Engineer: The target is an HMA domain-containing protein from Pseudomonadota: MQTYKIDNMTCGHCAGAVQKAILSVDPQATIKVDLGNREVSVETVAGAGPIADALRAAGYESRAL

The starting antibody Fv, numbered sequentially along each chain, is: VH: EVQLVQSGGGLVKPGGSLRLSCAASGITLSDYEMSWVRQAPGKGLEWVSVIDTDGETFYADSVKGRFTISRDNSKNTLYLQMNSLRAEDTAVYYCARGIFDDDRGYWFDYWGQGTLVTVSS VL: DIQMTQSPSSLSASVGDRVTITCRASQSISYWLNWYQQKPGKAPKLLIYAISNLQSGVPSRFSGSGSETEFTLTISSLHPDDFATYYCQQGGGGSYDTFGQGTKVEIK

Analyst: Every structure and binding effect here is computed, not measured.

Engineer: The first trial is heavy-chain D52L, in CDR-H2. What happens?

Analyst: It is predicted to diminish binding. The aspartate rests against target C11, while with leucine the complex cannot be placed reliably. The larger side chain may not fit there. The starting design remains the parent sequence.

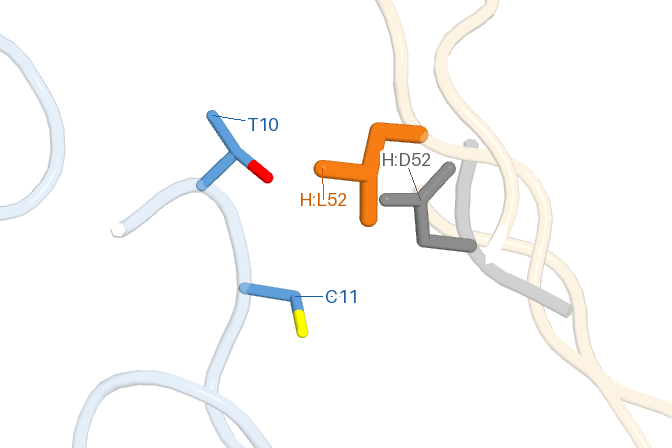
Heavy-chain D52L beside target T10 and C11, with the old side chain gray, the new one orange and target residues blue. The close-ups each come from a single predicted structure, whose polar contacts are dashed; only those that persist from model to model count as bonds in the text.

Engineer: What about heavy-chain G98A, in CDR-H3?

Analyst: That edit is predicted to be tolerated, with about the same binding. Neither glycine nor alanine has a lasting contact with the target, so the added methyl group seems to matter little. The parent sequence is unchanged.

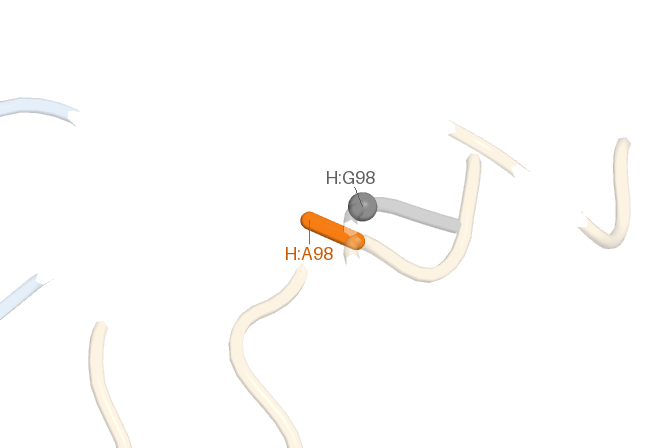
Heavy-chain G98A, with no target residue near enough to draw.

Engineer: And heavy-chain E56R, in CDR-H2?

Analyst: It is predicted to boost binding greatly. The glutamate has no steady partner, whereas arginine hydrogen-bonds to target T10 and the backbone of target N8. Its long reach and hydrogen-bond donors probably suit this loop, since glutamate cannot donate to a backbone carbonyl. Although heavy-chain F58 loses its packing on target C11, this becomes the parent sequence.

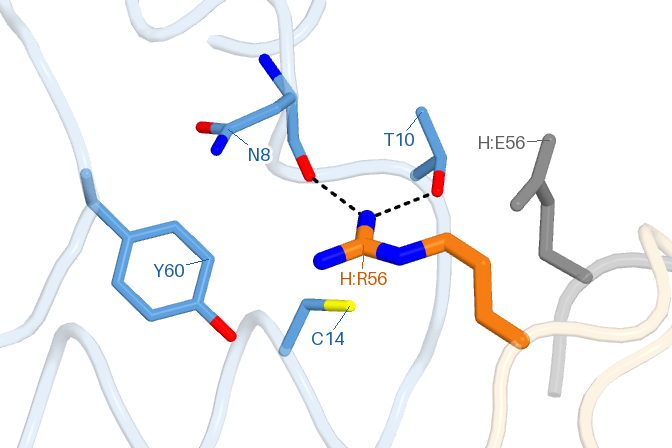
Heavy-chain E56R with target N8, T10, C14 and Y60.

Engineer: How does heavy-chain F100Y, in CDR-H3, fare?

Analyst: The variant is predicted to bind more tightly, and the edit is carried forward. Phenylalanine lies against target G12, A15, V33 and L35. Tyrosine keeps an aromatic ring on this largely nonpolar patch but no longer touches V33. Its hydroxyl shows no hydrogen bond to the target, so the contacts leave the gain unexplained.

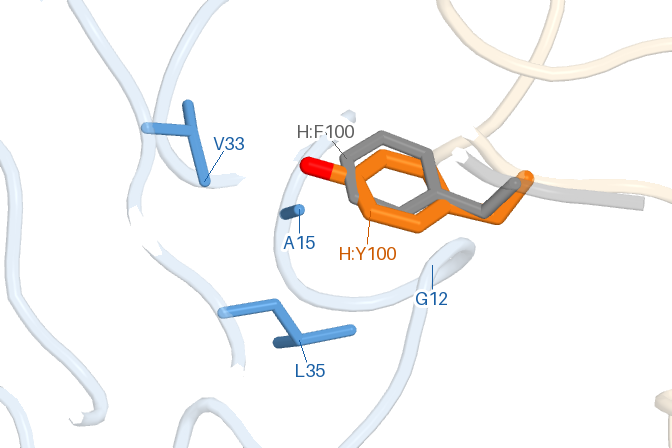
Heavy-chain F100Y with target G12, A15, V33 and L35.

Engineer: What does light-chain D97Q, in CDR-L3, do?

Analyst: It is predicted to be damaging, so the aspartate stays. Neither side chain contacts the target consistently. An indirect effect on loop shape or charge is possible, but the contacts offer no explanation.

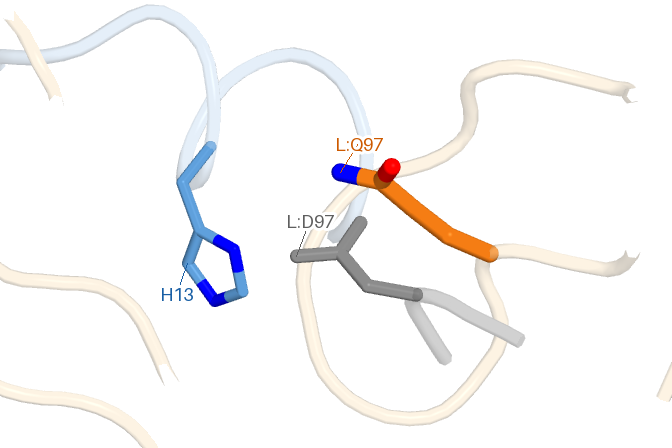
Light-chain D97Q with target H13.

Engineer: What comes of heavy-chain D102T, in CDR-H3?

Analyst: This edit is predicted to diminish binding sharply and is dropped. The aspartate packs on target V33 and hydrogen-bonds to the backbone of target L35, despite sitting near the like charge of target D34. Threonine removes that apparent repulsion, yet yields no dependable binding pose. The loop may rely on aspartate's particular shape or charge.

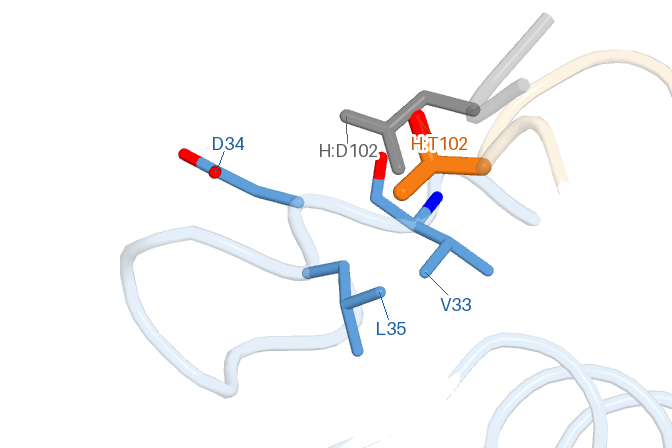
Heavy-chain D102T, laid onto the parent sequence's pose, with target V33, D34 and L35.

Engineer: Suppose heavy-chain D52A comes together with light-chain S30G, in CDR-L1.

Analyst: The pair is predicted to be advantageous and joins the parent sequence. Alanine keeps the aspartate's packing on target C11. The light-chain serine only grazes target L23, and glycine brushes both Q19 and L23. Nearby, heavy-chain D54 gains a hydrogen bond to target T10, while light-chain I29 gains a backbone hydrogen bond to target Q19 and packs on K20.

Smaller side chains may let both loops settle closer, which would fit the leucine result at heavy-chain 52. Neither edit can be credited alone.

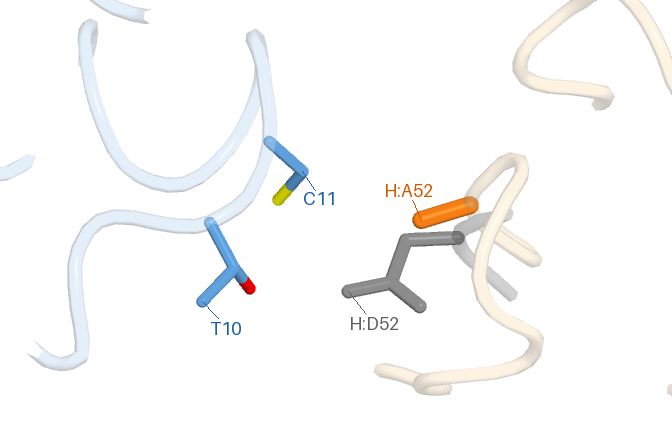
Heavy-chain D52A with target T10 and C11.

Engineer: How about heavy-chain F58N, in CDR-H2, with light-chain S28Y, in CDR-L1?

Analyst: That variant is predicted to bind far more weakly, and neither edit is kept. Phenylalanine covers target C11, H13 and C14, while asparagine packs on and hydrogen-bonds to H13 alone. The light-chain serine sits against target P27, but tyrosine merely skims P27 and L23.

The pose shifts. Heavy-chain E33 moves from target C11 to G12, and light-chain Y96 picks up target H13. Heavy-chain R56 loses its bond to target T10, and light-chain I2 leaves target K20. Either the lost aromatic cover or the added light-chain bulk could be responsible.

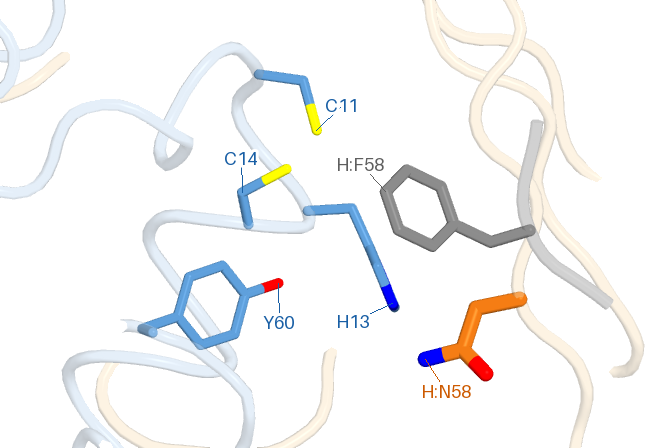
Heavy-chain F58N with target C11, H13, C14 and Y60.

Engineer: What is the effect of heavy-chain Y106T, in CDR-H3?

Analyst: It is predicted to diminish binding, so tyrosine stays. Both residues pack on target G12, but a broad ring probably covers a glycine's exposed backbone better. Heavy-chain E33 again trades target C11 for G12, and light-chain I29 loses target K20, although light-chain S28 gains target L23.

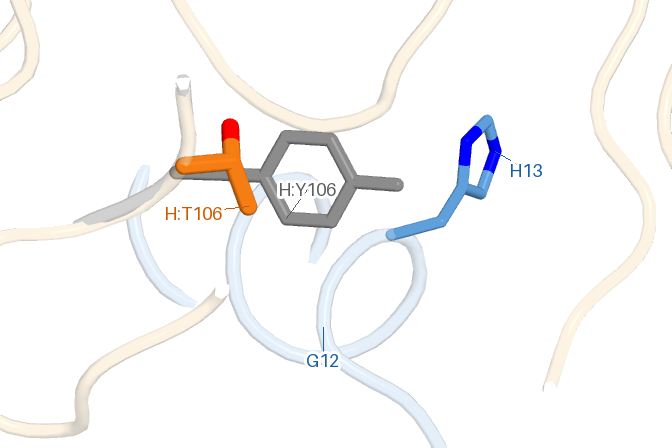
Heavy-chain Y106T with target G12 and H13.

Engineer: And heavy-chain Y100F with light-chain G30S?

Analyst: These reversions are together predicted to be damaging, and the parent sequence stands. Phenylalanine touches the same target G12, A15 and L35 as tyrosine, while serine loses glycine's faint contact with target Q19 and L23. Light-chain D1 gains a salt bridge to target K20, but light-chain I2, Q27 and S28 lose their packing on target K20, S24 and P27, respectively. The result agrees with the earlier preference for tyrosine, without isolating either edit.

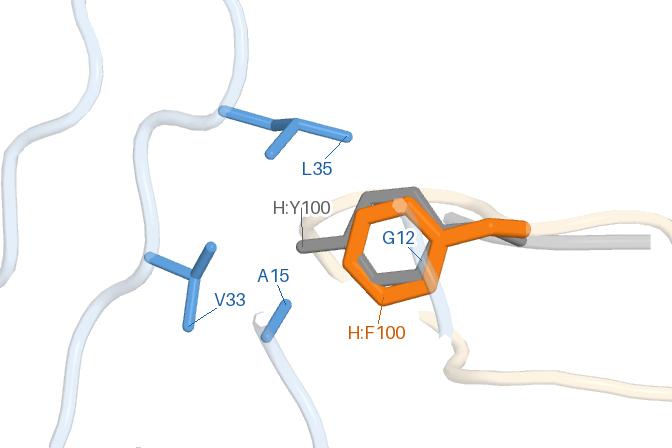
Heavy-chain Y100F with target G12, A15, V33 and L35.

Engineer: What does light-chain G92T, in CDR-L3, bring?

Analyst: The variant is predicted to bind more weakly and is set aside. Glycine lightly touches target H13, G16 and K20. Threonine packs on K20, and light-chain W32 gains a hydrogen bond to target Q19. However, light-chain G91 and G93 lose their backbone bonds to target K20 and H13, and light-chain I29 comes off K20. A branched side chain may disturb how this glycine-rich loop lies along the target helix.

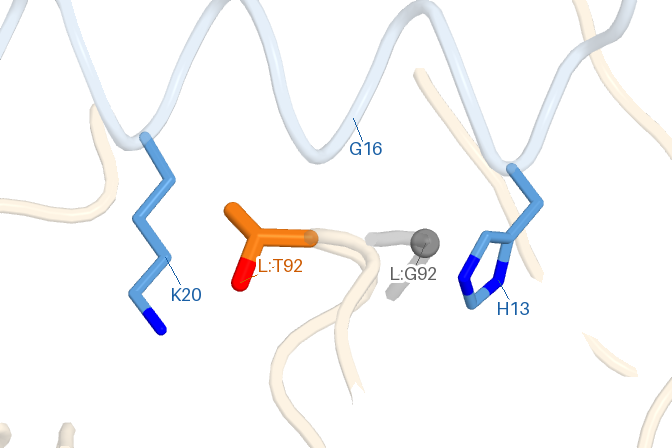
Light-chain G92T with target H13, G16 and K20.

Engineer: And its neighbor, light-chain G91L?

Analyst: It is also predicted to diminish binding, so glycine remains. Leucine preserves the backbone hydrogen bond to target K20 but adds no packing on the target. Light-chain G93 loses its bond to target H13, and light-chain Q27 comes off target S24, suggesting that the bulk unsettles the surrounding loops.

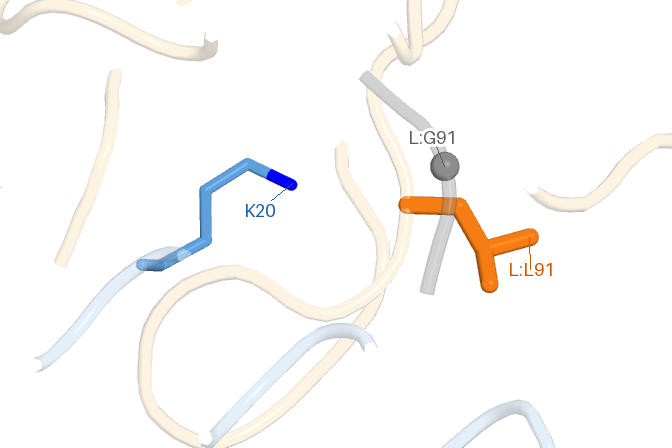
Light-chain G91L with target K20.

Engineer: How does heavy-chain Y100V do?

Analyst: It is predicted to be severely damaging and is not carried forward. Tyrosine spans target G12, A15 and L35, whereas valine gives no trustworthy pose. Since both tyrosine and phenylalanine pack here, the patch seems to need a ring's reach and surface as well as hydrophobicity.

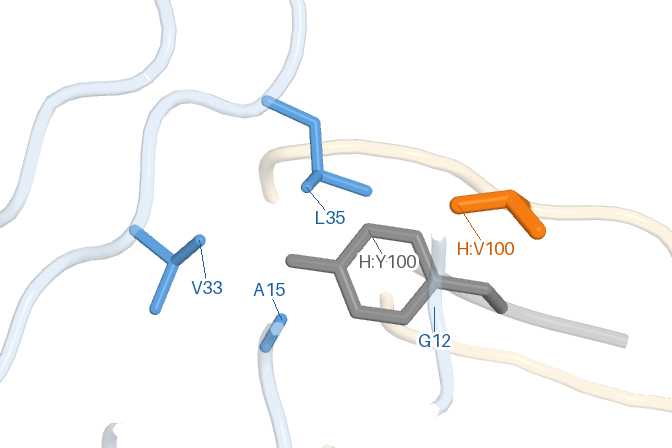
Heavy-chain Y100V with target G12, A15, V33 and L35.

Engineer: What about heavy-chain D102N?

Analyst: The variant is predicted to bind much more weakly, so aspartate is retained. Asparagine keeps the packing on target V33 and D34 and the bond to the L35 backbone, so its own contacts don't explain the loss. Farther away, light-chain W32 gains a bond to target Q19, but light-chain I29 loses target Q19 and K20, and light-chain Q27 loses target S24. Taken with the threonine result, this suggests the negative charge is useful despite target D34.

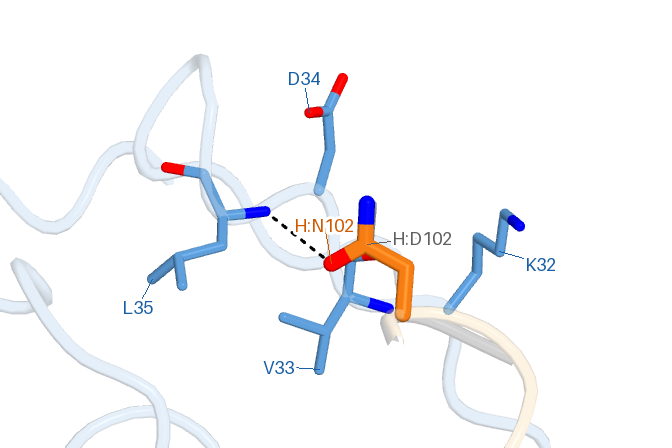
Heavy-chain D102N with target K32, V33, D34 and L35.

Engineer: What follows from light-chain G93L, in CDR-L3?

Analyst: It is predicted to diminish binding, leaving the parent sequence as it is. Glycine forms a backbone-to-backbone hydrogen bond with target H13, while leucine instead packs on target Q19 and L23. Light-chain I2, Q27 and S28 lose their packing on target K20, S24 and P27. The new nonpolar contact apparently cannot repay those losses.

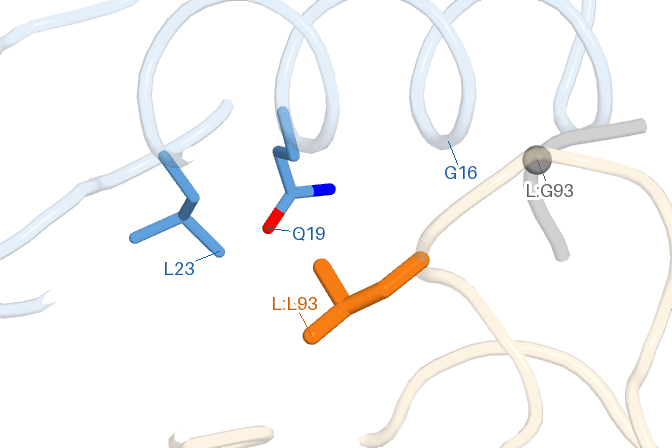
Light-chain G93L with target G16, Q19 and L23, the old binder laid onto the new pose.

Engineer: Which design is best overall?

Analyst: The one with heavy-chain D52A, E56R and F100Y and light-chain S30G. It is predicted to bind far more tightly than the start, with a confidently modelled interface. Its sequence is: VH: EVQLVQSGGGLVKPGGSLRLSCAASGITLSDYEMSWVRQAPGKGLEWVSVIATDGRTFYADSVKGRFTISRDNSKNTLYLQMNSLRAEDTAVYYCARGIYDDDRGYWFDYWGQGTLVTVSS VL: DIQMTQSPSSLSASVGDRVTITCRASQSIGYWLNWYQQKPGKAPKLLIYAISNLQSGVPSRFSGSGSETEFTLTISSLHPDDFATYYCQQGGGGSYDTFGQGTKVEIK

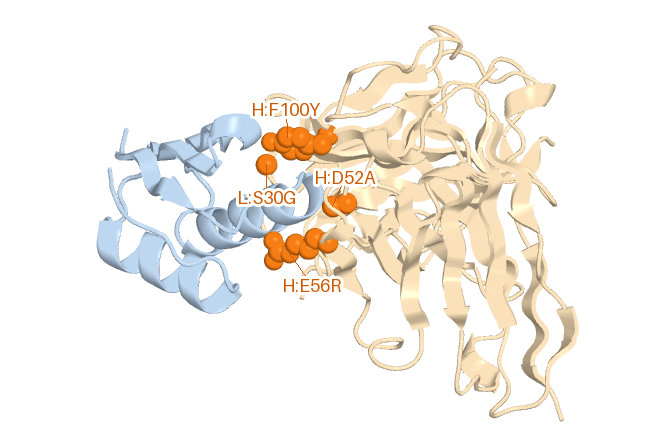
The final complex, with the target pale blue, the binder pale orange and side chains that differ from the start as orange spheres.

Engineer: So what does this target want from a binder?

Analyst: On the heavy chain, the predictions favor arginine at 56, reaching target N8 and T10, and aromatic rings at 100 and 106 over the patch around target G12, with tyrosine preferred at 100. They favor aspartate at 102 against target V33 to L35, beside heavy-chain D103, which pairs with target K32. Paired edits give less certain support for alanine at 52 and phenylalanine at 58, around target C11 to C14.

On the light chain, they favor glycines at 91 to 93, letting the backbone bond to target H13 and K20, along with aspartate at 97 and possibly glycine at 30.

They argue against leucine at heavy-chain 52, bulk in the light-chain glycine run, shrinking the CDR-H3 rings, and neutralizing heavy-chain D102 merely because a like charge lies nearby.